Researcher: The target is acyl-coenzyme A thioesterase THEM4, from Bacteria candidate phyla: MSTKRNSNCFACGKDNPIGLHLEVESRDGVARVEFTPTSRYEGYSGYTHGGIISTLLDEVMAWAAKSLGIKTMTAELAVRFKEPVPIDKPIKIEGKITDIRKKLLYGESRIYDEKNKVLATATGKLVGME

The starting nanobody, numbered sequentially like the target: DVQLVESGGGVVQPGGSLRLSCVASGYSLSSFLMGWYRQAPGKEREKVAHILSDGFTFYADSAKGRFTISRDESKNTVYLQMNSLRPEDTAAYYCRAINLKEAVSYWGQGTLVTVSS

This is the structural model for those sequences.
Amino acid sequence: MSTKRNSNCFACGKDNPIGLHLEVESRDGVARVEFTPTSRYEGYSGYTHGGIISTLLDEVMAWAAKSLGIKTMTAELAVRFKEPVPIDKPIKIEGKITDIRKKLLYGESRIYDEKNKVLATATGKLVGME
Amino acid sequence: DVQLVESGGGVVQPGGSLRLSCVASGYSLSSFLMGWYRQAPGKEREKVAHILSDGFTFYADSAKGRFTISRDESKNTVYLQMNSLRPEDTAAYYCRAINLKEAVSYWGQGTLVTVSS
């Protein structure tokens, strides 16, 4: 399986016409991105679909792992939706690799609104690819 | 302060071998994810190999089967044994120590490897 950056990736691929086109900043096991969901990502009227929220939470953990030089595939993602994520409001997404045991990486991620209120959280288990 | 000093680089012919060393001071290597990276002229720095605190290793595809990362806790040293060297392995090689809890990396100054006939 190729672990090279995929230009057609739904989350970060530049060439995917329906993608999120995230520009993730990452270093030393931490990743951050800002994103403003538009109505194309709606679930209930006015709010971001839970699948998009989950994609955001997963992606930053993968980038955090990549910043450690480890390409990964997500094996497990547990998402807690704490507050609705409004459309057309900027959000901040942060992820961190918290532990590594052999090929297994443990990650955490969170979504914040502009006032730093936590809207959603996740934990993940990511499998390191050689 | 963690300080990393690489050594063992040099000029070698294709098919040759080199052993790089990275000596750490300031902290025990057991506290860090250790890795070797390289940067060829005009290219981005890329991973070569990692070794975890539990001894588990990862290799870039370009290094598999030719390079071996290892460590010696008693000497606080990480090694990269490079065999079957090719001209495309020519690069500056850097040691990296990552503290996961503090989200910080330390880098050595690098050691130059040149593979040419």

Modeller: All structures and outcomes here are computed by a structural model, and none is verified by measurement.

Researcher: In which direction does Phe58 to Trp, in the binder's CDR2, push binding?

Modeller: Downward, in the prediction. Phe58 lies against the target's Ile70, Lys103, Gly128 and Glu130. Trp keeps Ile70 and Glu130, adding a hydrogen bond to the latter's backbone, but loses the other two. The binder's Lys47 and His50 also shift their contacts around the target's Gly69, suggesting that the larger ring unsettles its neighbours.

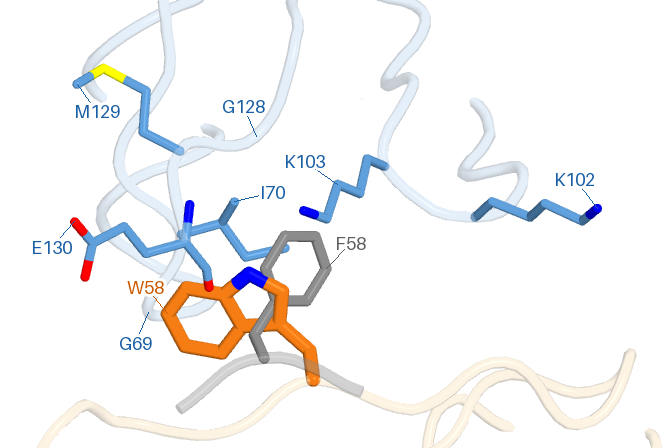
Phe58 to Trp near the target's Ile70, Lys103 and Glu130, with the old side chain gray, the new one orange and target residues blue. Throughout, dashed lines are the polar contacts of just the one model drawn; the text goes by what most predictions agree on, which may be fewer bonds.

Researcher: True or false: the Phe56 to Ile variant, also in CDR2, binds less tightly than the baseline, our best design so far.

Modeller: True, predicted binding is far weaker. Phe56 rests on the target's Lys102 and Lys103, whose long carbon stems can suit a flat ring. With branched Ile, the model cannot place the binder reliably.

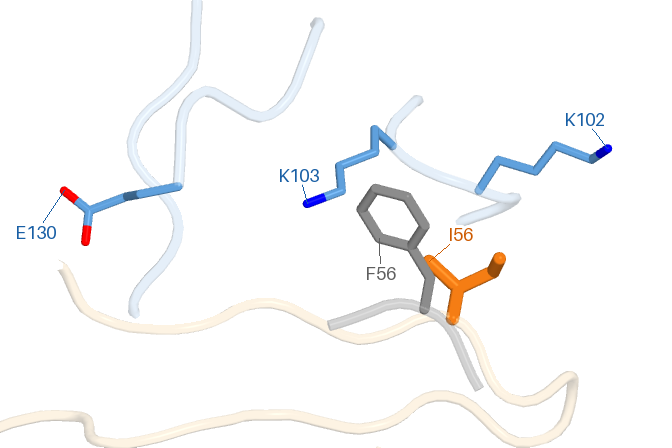
Phe56 to Ile beside the target's Lys102, Lys103 and Glu130.

Researcher: Is Leu52 to Trp, in the same loop, an improvement or a regression?

Modeller: A large predicted regression. Leu52 nestles against the target's Ile100 and Lys102, while the Trp variant has no dependable binding arrangement. The double ring is probably too bulky there.

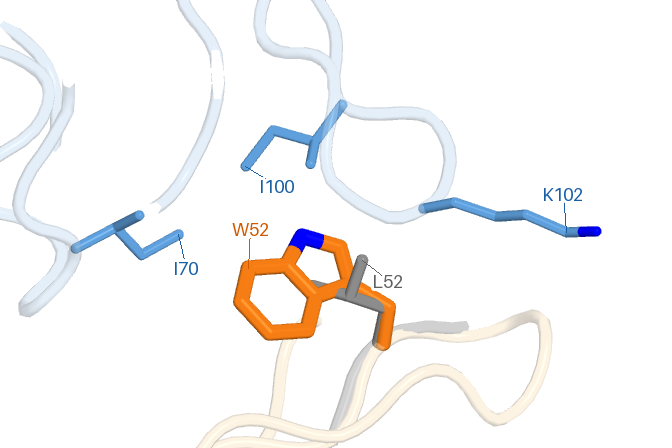
Leu52 to Trp, laid onto the baseline's pose, by the target's Ile70, Ile100 and Lys102.

Researcher: Should I prioritize Arg96 to Tyr, in CDR3?

Modeller: No, expected binding falls sharply. Arg96 forms a salt bridge with the target's Asp28 and a hydrogen bond to the backbone of its Ser67. Tyr has no positive charge to offer, which may be why no convincing complex emerges.

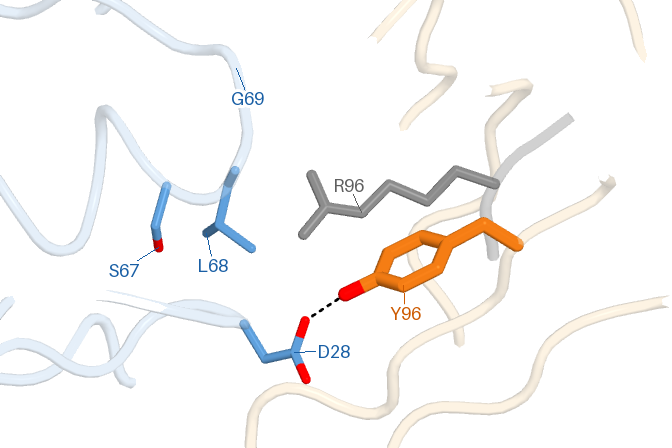
Arg96 to Tyr near the target's Asp28, Ser67 and Leu68.

Researcher: Is binding preserved with Val104 to Ile, further along CDR3?

Modeller: Yes, essentially preserved in the model. Both side chains only graze the target's Asp28, so the extra carbon seems to matter little. The baseline keeps Val.

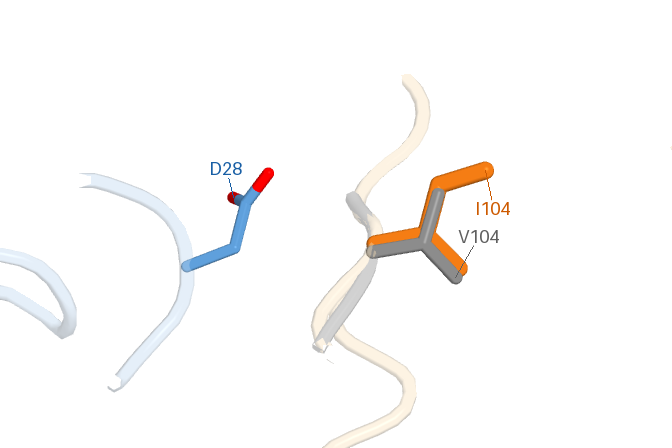
Val104 to Ile near the target's Asp28.

Researcher: Would Leu100 to Pro, in CDR3, count as affinity-maturing?

Modeller: No, it badly erodes predicted affinity. The binder's Leu100 sits against the target's Leu68, Asp99 and Ile100. With Pro, the binder's placement becomes uncertain. Pro has less reach and restricts the backbone, and either could be responsible.

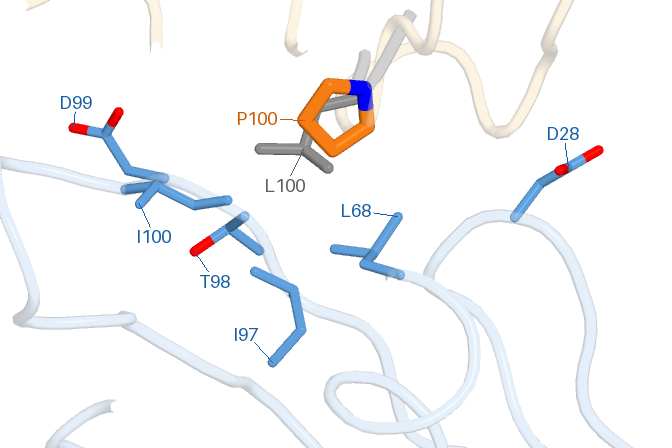
The binder's Leu100 to Pro among the target's Leu68, Asp99 and Ile100.

Researcher: Which way does Phe58 to Lys move binding?

Modeller: Steeply downward, by prediction. The ring that covers the target's Ile70 and Lys103 is gone, and the model settles on no trustworthy complex. A positive charge near that lysine may be unwelcome, despite the target's Glu130 nearby.

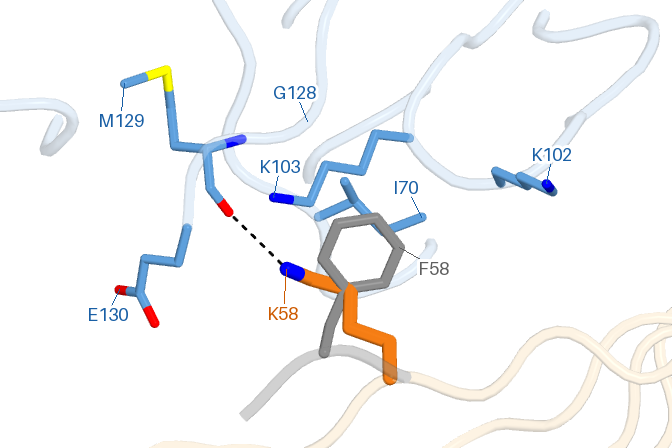
Phe58 to Lys near the target's Ile70, Lys103 and Glu130.

Researcher: True or false: Phe56 to Leu weakens binding relative to the baseline.

Modeller: True, and by a wide computed margin. Like Ile, Leu leaves the binder without a reliable placement. Hydrophobicity alone appears insufficient against the target's Lys102 and Lys103.

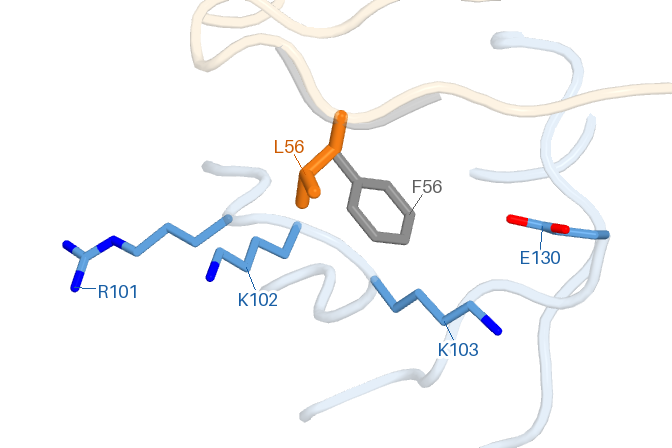
Phe56 to Leu, laid onto the baseline's pose, beside the target's Lys102 and Lys103.

Researcher: For binding, is Phe56 to Trp a step forward or back?

Modeller: A long step back in the prediction. Trp is aromatic, yet it too yields no credible complex. The site along the target's Lys102 and Lys103 seems to select for ring size and shape as well.

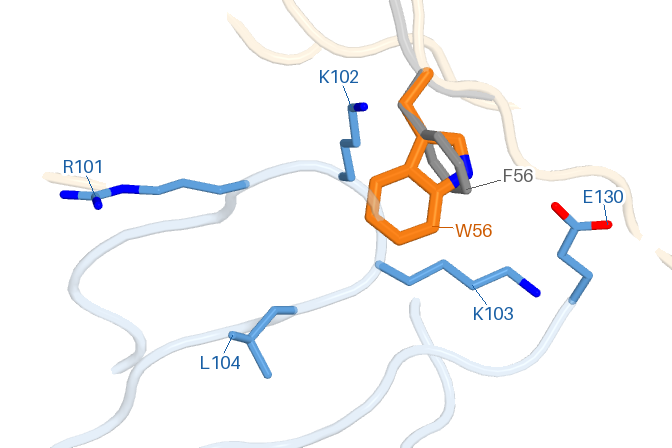
Phe56 to Trp, laid onto the baseline's pose, near the target's Lys102, Lys103 and Glu130.

Researcher: Does Phe56 to Tyr deserve priority among binders to make?

Modeller: Yes, predicted binding rises. Tyr keeps the six-membered ring against the target's Lys102 and Lys103 and adds a hydrogen bond to its Glu130. Retaining the shape while adding a hydroxyl plausibly explains the gain. This variant becomes the baseline.

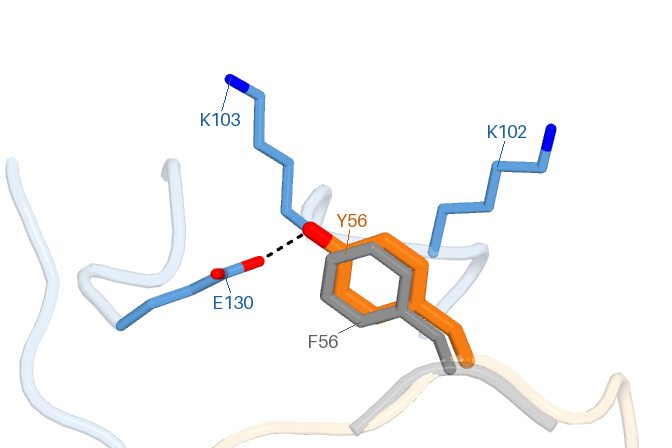
Phe56 to Tyr beside the target's Lys102, Lys103 and Glu130.

Researcher: With Tyr56 in place, does binding survive Phe58 to Gly?

Modeller: It survives and improves, according to the model. Gly gives up the ring's packing and merely brushes the target's Glu130. However, the binder's Lys47 gains a salt bridge to Glu130, and its His50 moves onto the target's Ile70. His50 loses its contacts with the target's Leu68 and Gly69, and the binder's Asp54 loses a hydrogen bond to the target's Lys102 backbone. Removing the ring may let neighbours find better partners overall. Gly58 joins the baseline.

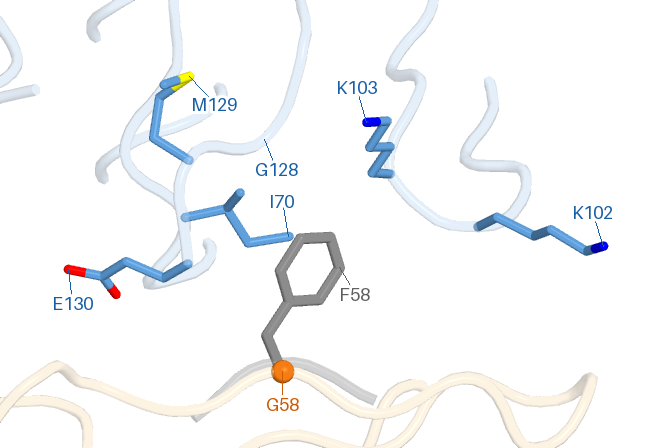
Phe58 to Gly near the target's Ile70, Lys103 and Glu130.

Researcher: Does Glu102 to Arg, in the binder's CDR3, mature affinity?

Modeller: No, computed affinity stays about flat. Neither residue makes lasting contact with the target, which probably explains why reversing the charge does so little. Glu stays.

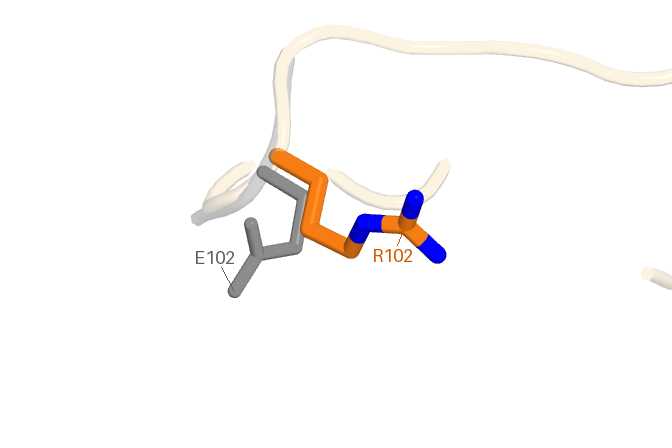
The binder's Glu102 to Arg, with no target residue close enough to draw.

Researcher: Where does Gly58 to Asn take binding?

Modeller: Far downward, as modelled. Asn loses Gly's light touch on the target's Glu130 and finds no steady partner. Over in CDR3, the binder's Leu100 loses a contact it has in the baseline with the target's Ile97, while the backbone of the binder's Lys101 gains a hydrogen bond to the target's Lys96. The binder may be shifting, but these contacts do not fully explain so large a drop.

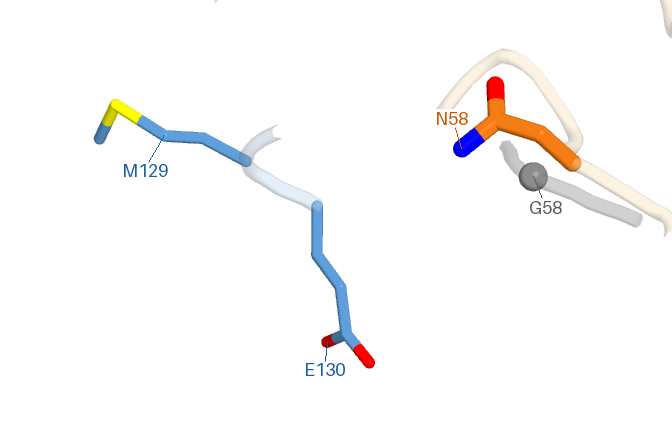
Gly58 to Asn near the target's Met129 and Glu130.

Researcher: True or false: the Leu52 to Thr variant binds less tightly than the baseline.

Modeller: False, it is predicted to bind more tightly. Thr keeps the contact with the target's Ile100 and lets go of its Lys102, while the binder's Asp54 regains the hydrogen bond to that lysine's backbone. A smaller side chain may let the loop settle closer, consistent with the result for Trp. Thr52 is carried forward.

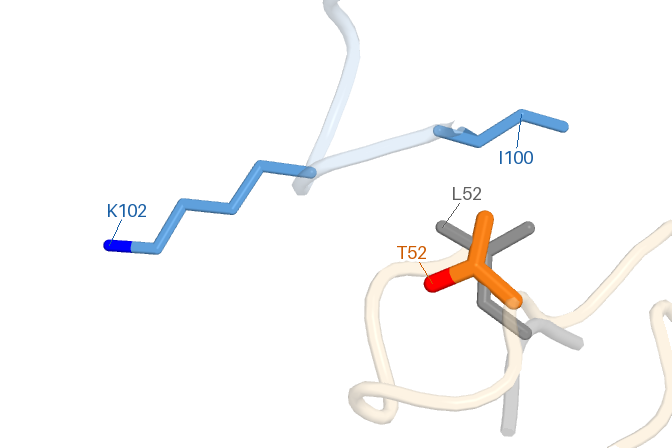
Leu52 to Thr beside the target's Ile100 and Lys102.

Researcher: Is Arg96 to Glu an improvement or a regression?

Modeller: A severe regression in predicted binding. The salt bridge to the target's Asp28 and the hydrogen bond to its Ser67 both disappear, and a negative charge now sits near Asp28. Together with the Tyr result, this suggests that the site needs a positive partner.

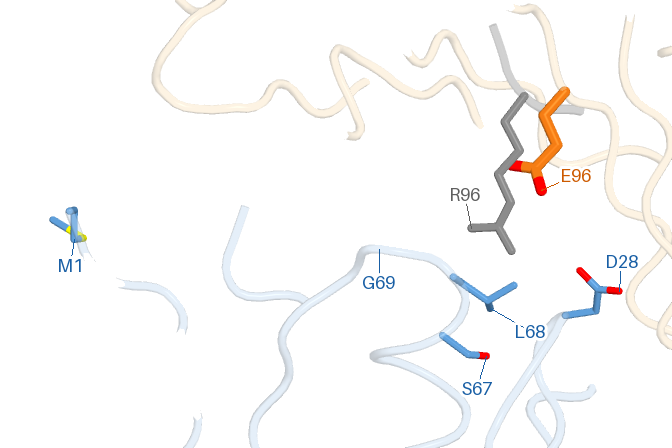
Arg96 to Glu near the target's Asp28 and Ser67.

Researcher: Should I favor Leu100 to Ser?

Modeller: No, expected binding falls. The binder's Leu100 spans the target's Leu68, Ile97, Asp99 and Ile100, whereas Ser reaches only Leu68. As with Pro, a shorter side chain probably leaves this largely hydrophobic patch poorly covered.

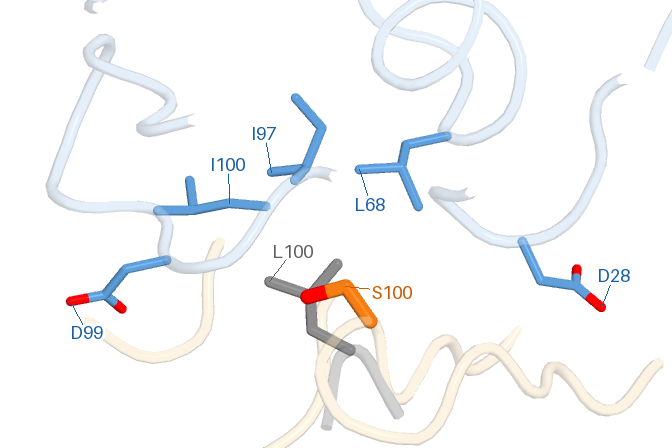
The binder's Leu100 to Ser among the target's Leu68, Ile97, Asp99 and Ile100.

Researcher: Which design comes out best overall?

Modeller: The one combining Phe56 to Tyr, Phe58 to Gly and Leu52 to Thr. It is predicted to bind far better than the start, with a confidently modelled interface.

Its sequence is: DVQLVESGGGVVQPGGSLRLSCVASGYSLSSFLMGWYRQAPGKEREKVAHITSDGYTGYADSAKGRFTISRDESKNTVYLQMNSLRPEDTAAYYCRAINLKEAVSYWGQGTLVTVSS

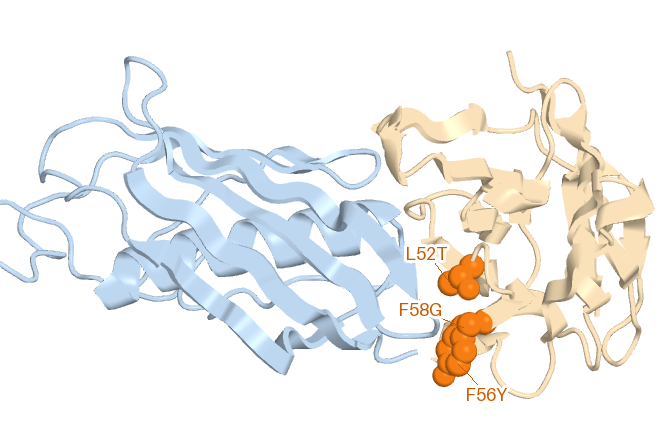
The final complex, with the target pale blue, the binder pale orange and the side chains that differ from the start as orange spheres.

Researcher: What does this target want from a binder?

Modeller: In CDR3, the predictions favor a positive Arg96 facing the target's Asp28 and a sizeable hydrophobic Leu100 over its Leu68, Ile97 and Ile100. In CDR2, they favor compact Thr52 against the target's Ile100, a six-membered ring at 56 along its Lys102 and Lys103, and Gly at 58, which seems to give the binder's Lys47 access to the target's Glu130. Tyr is the preferred ring, although its hydrogen bond to Glu130 is not evident in the final complex.

The binder's Leu33, Tyr37 and Ile98 also meet the target's Leu68, while its His50, Asp54 and Ser105 meet the target's Ile70, Lys102 and Asp28 respectively, but no variant tests these positions. Binder positions 102 and 104 tolerate the one mutation tried at each.

The predictions argue against Trp at binder positions 52, 56 or 58, aliphatic side chains at 56, Lys or Asn at 58, losing the positive charge at 96, and shortening Leu100.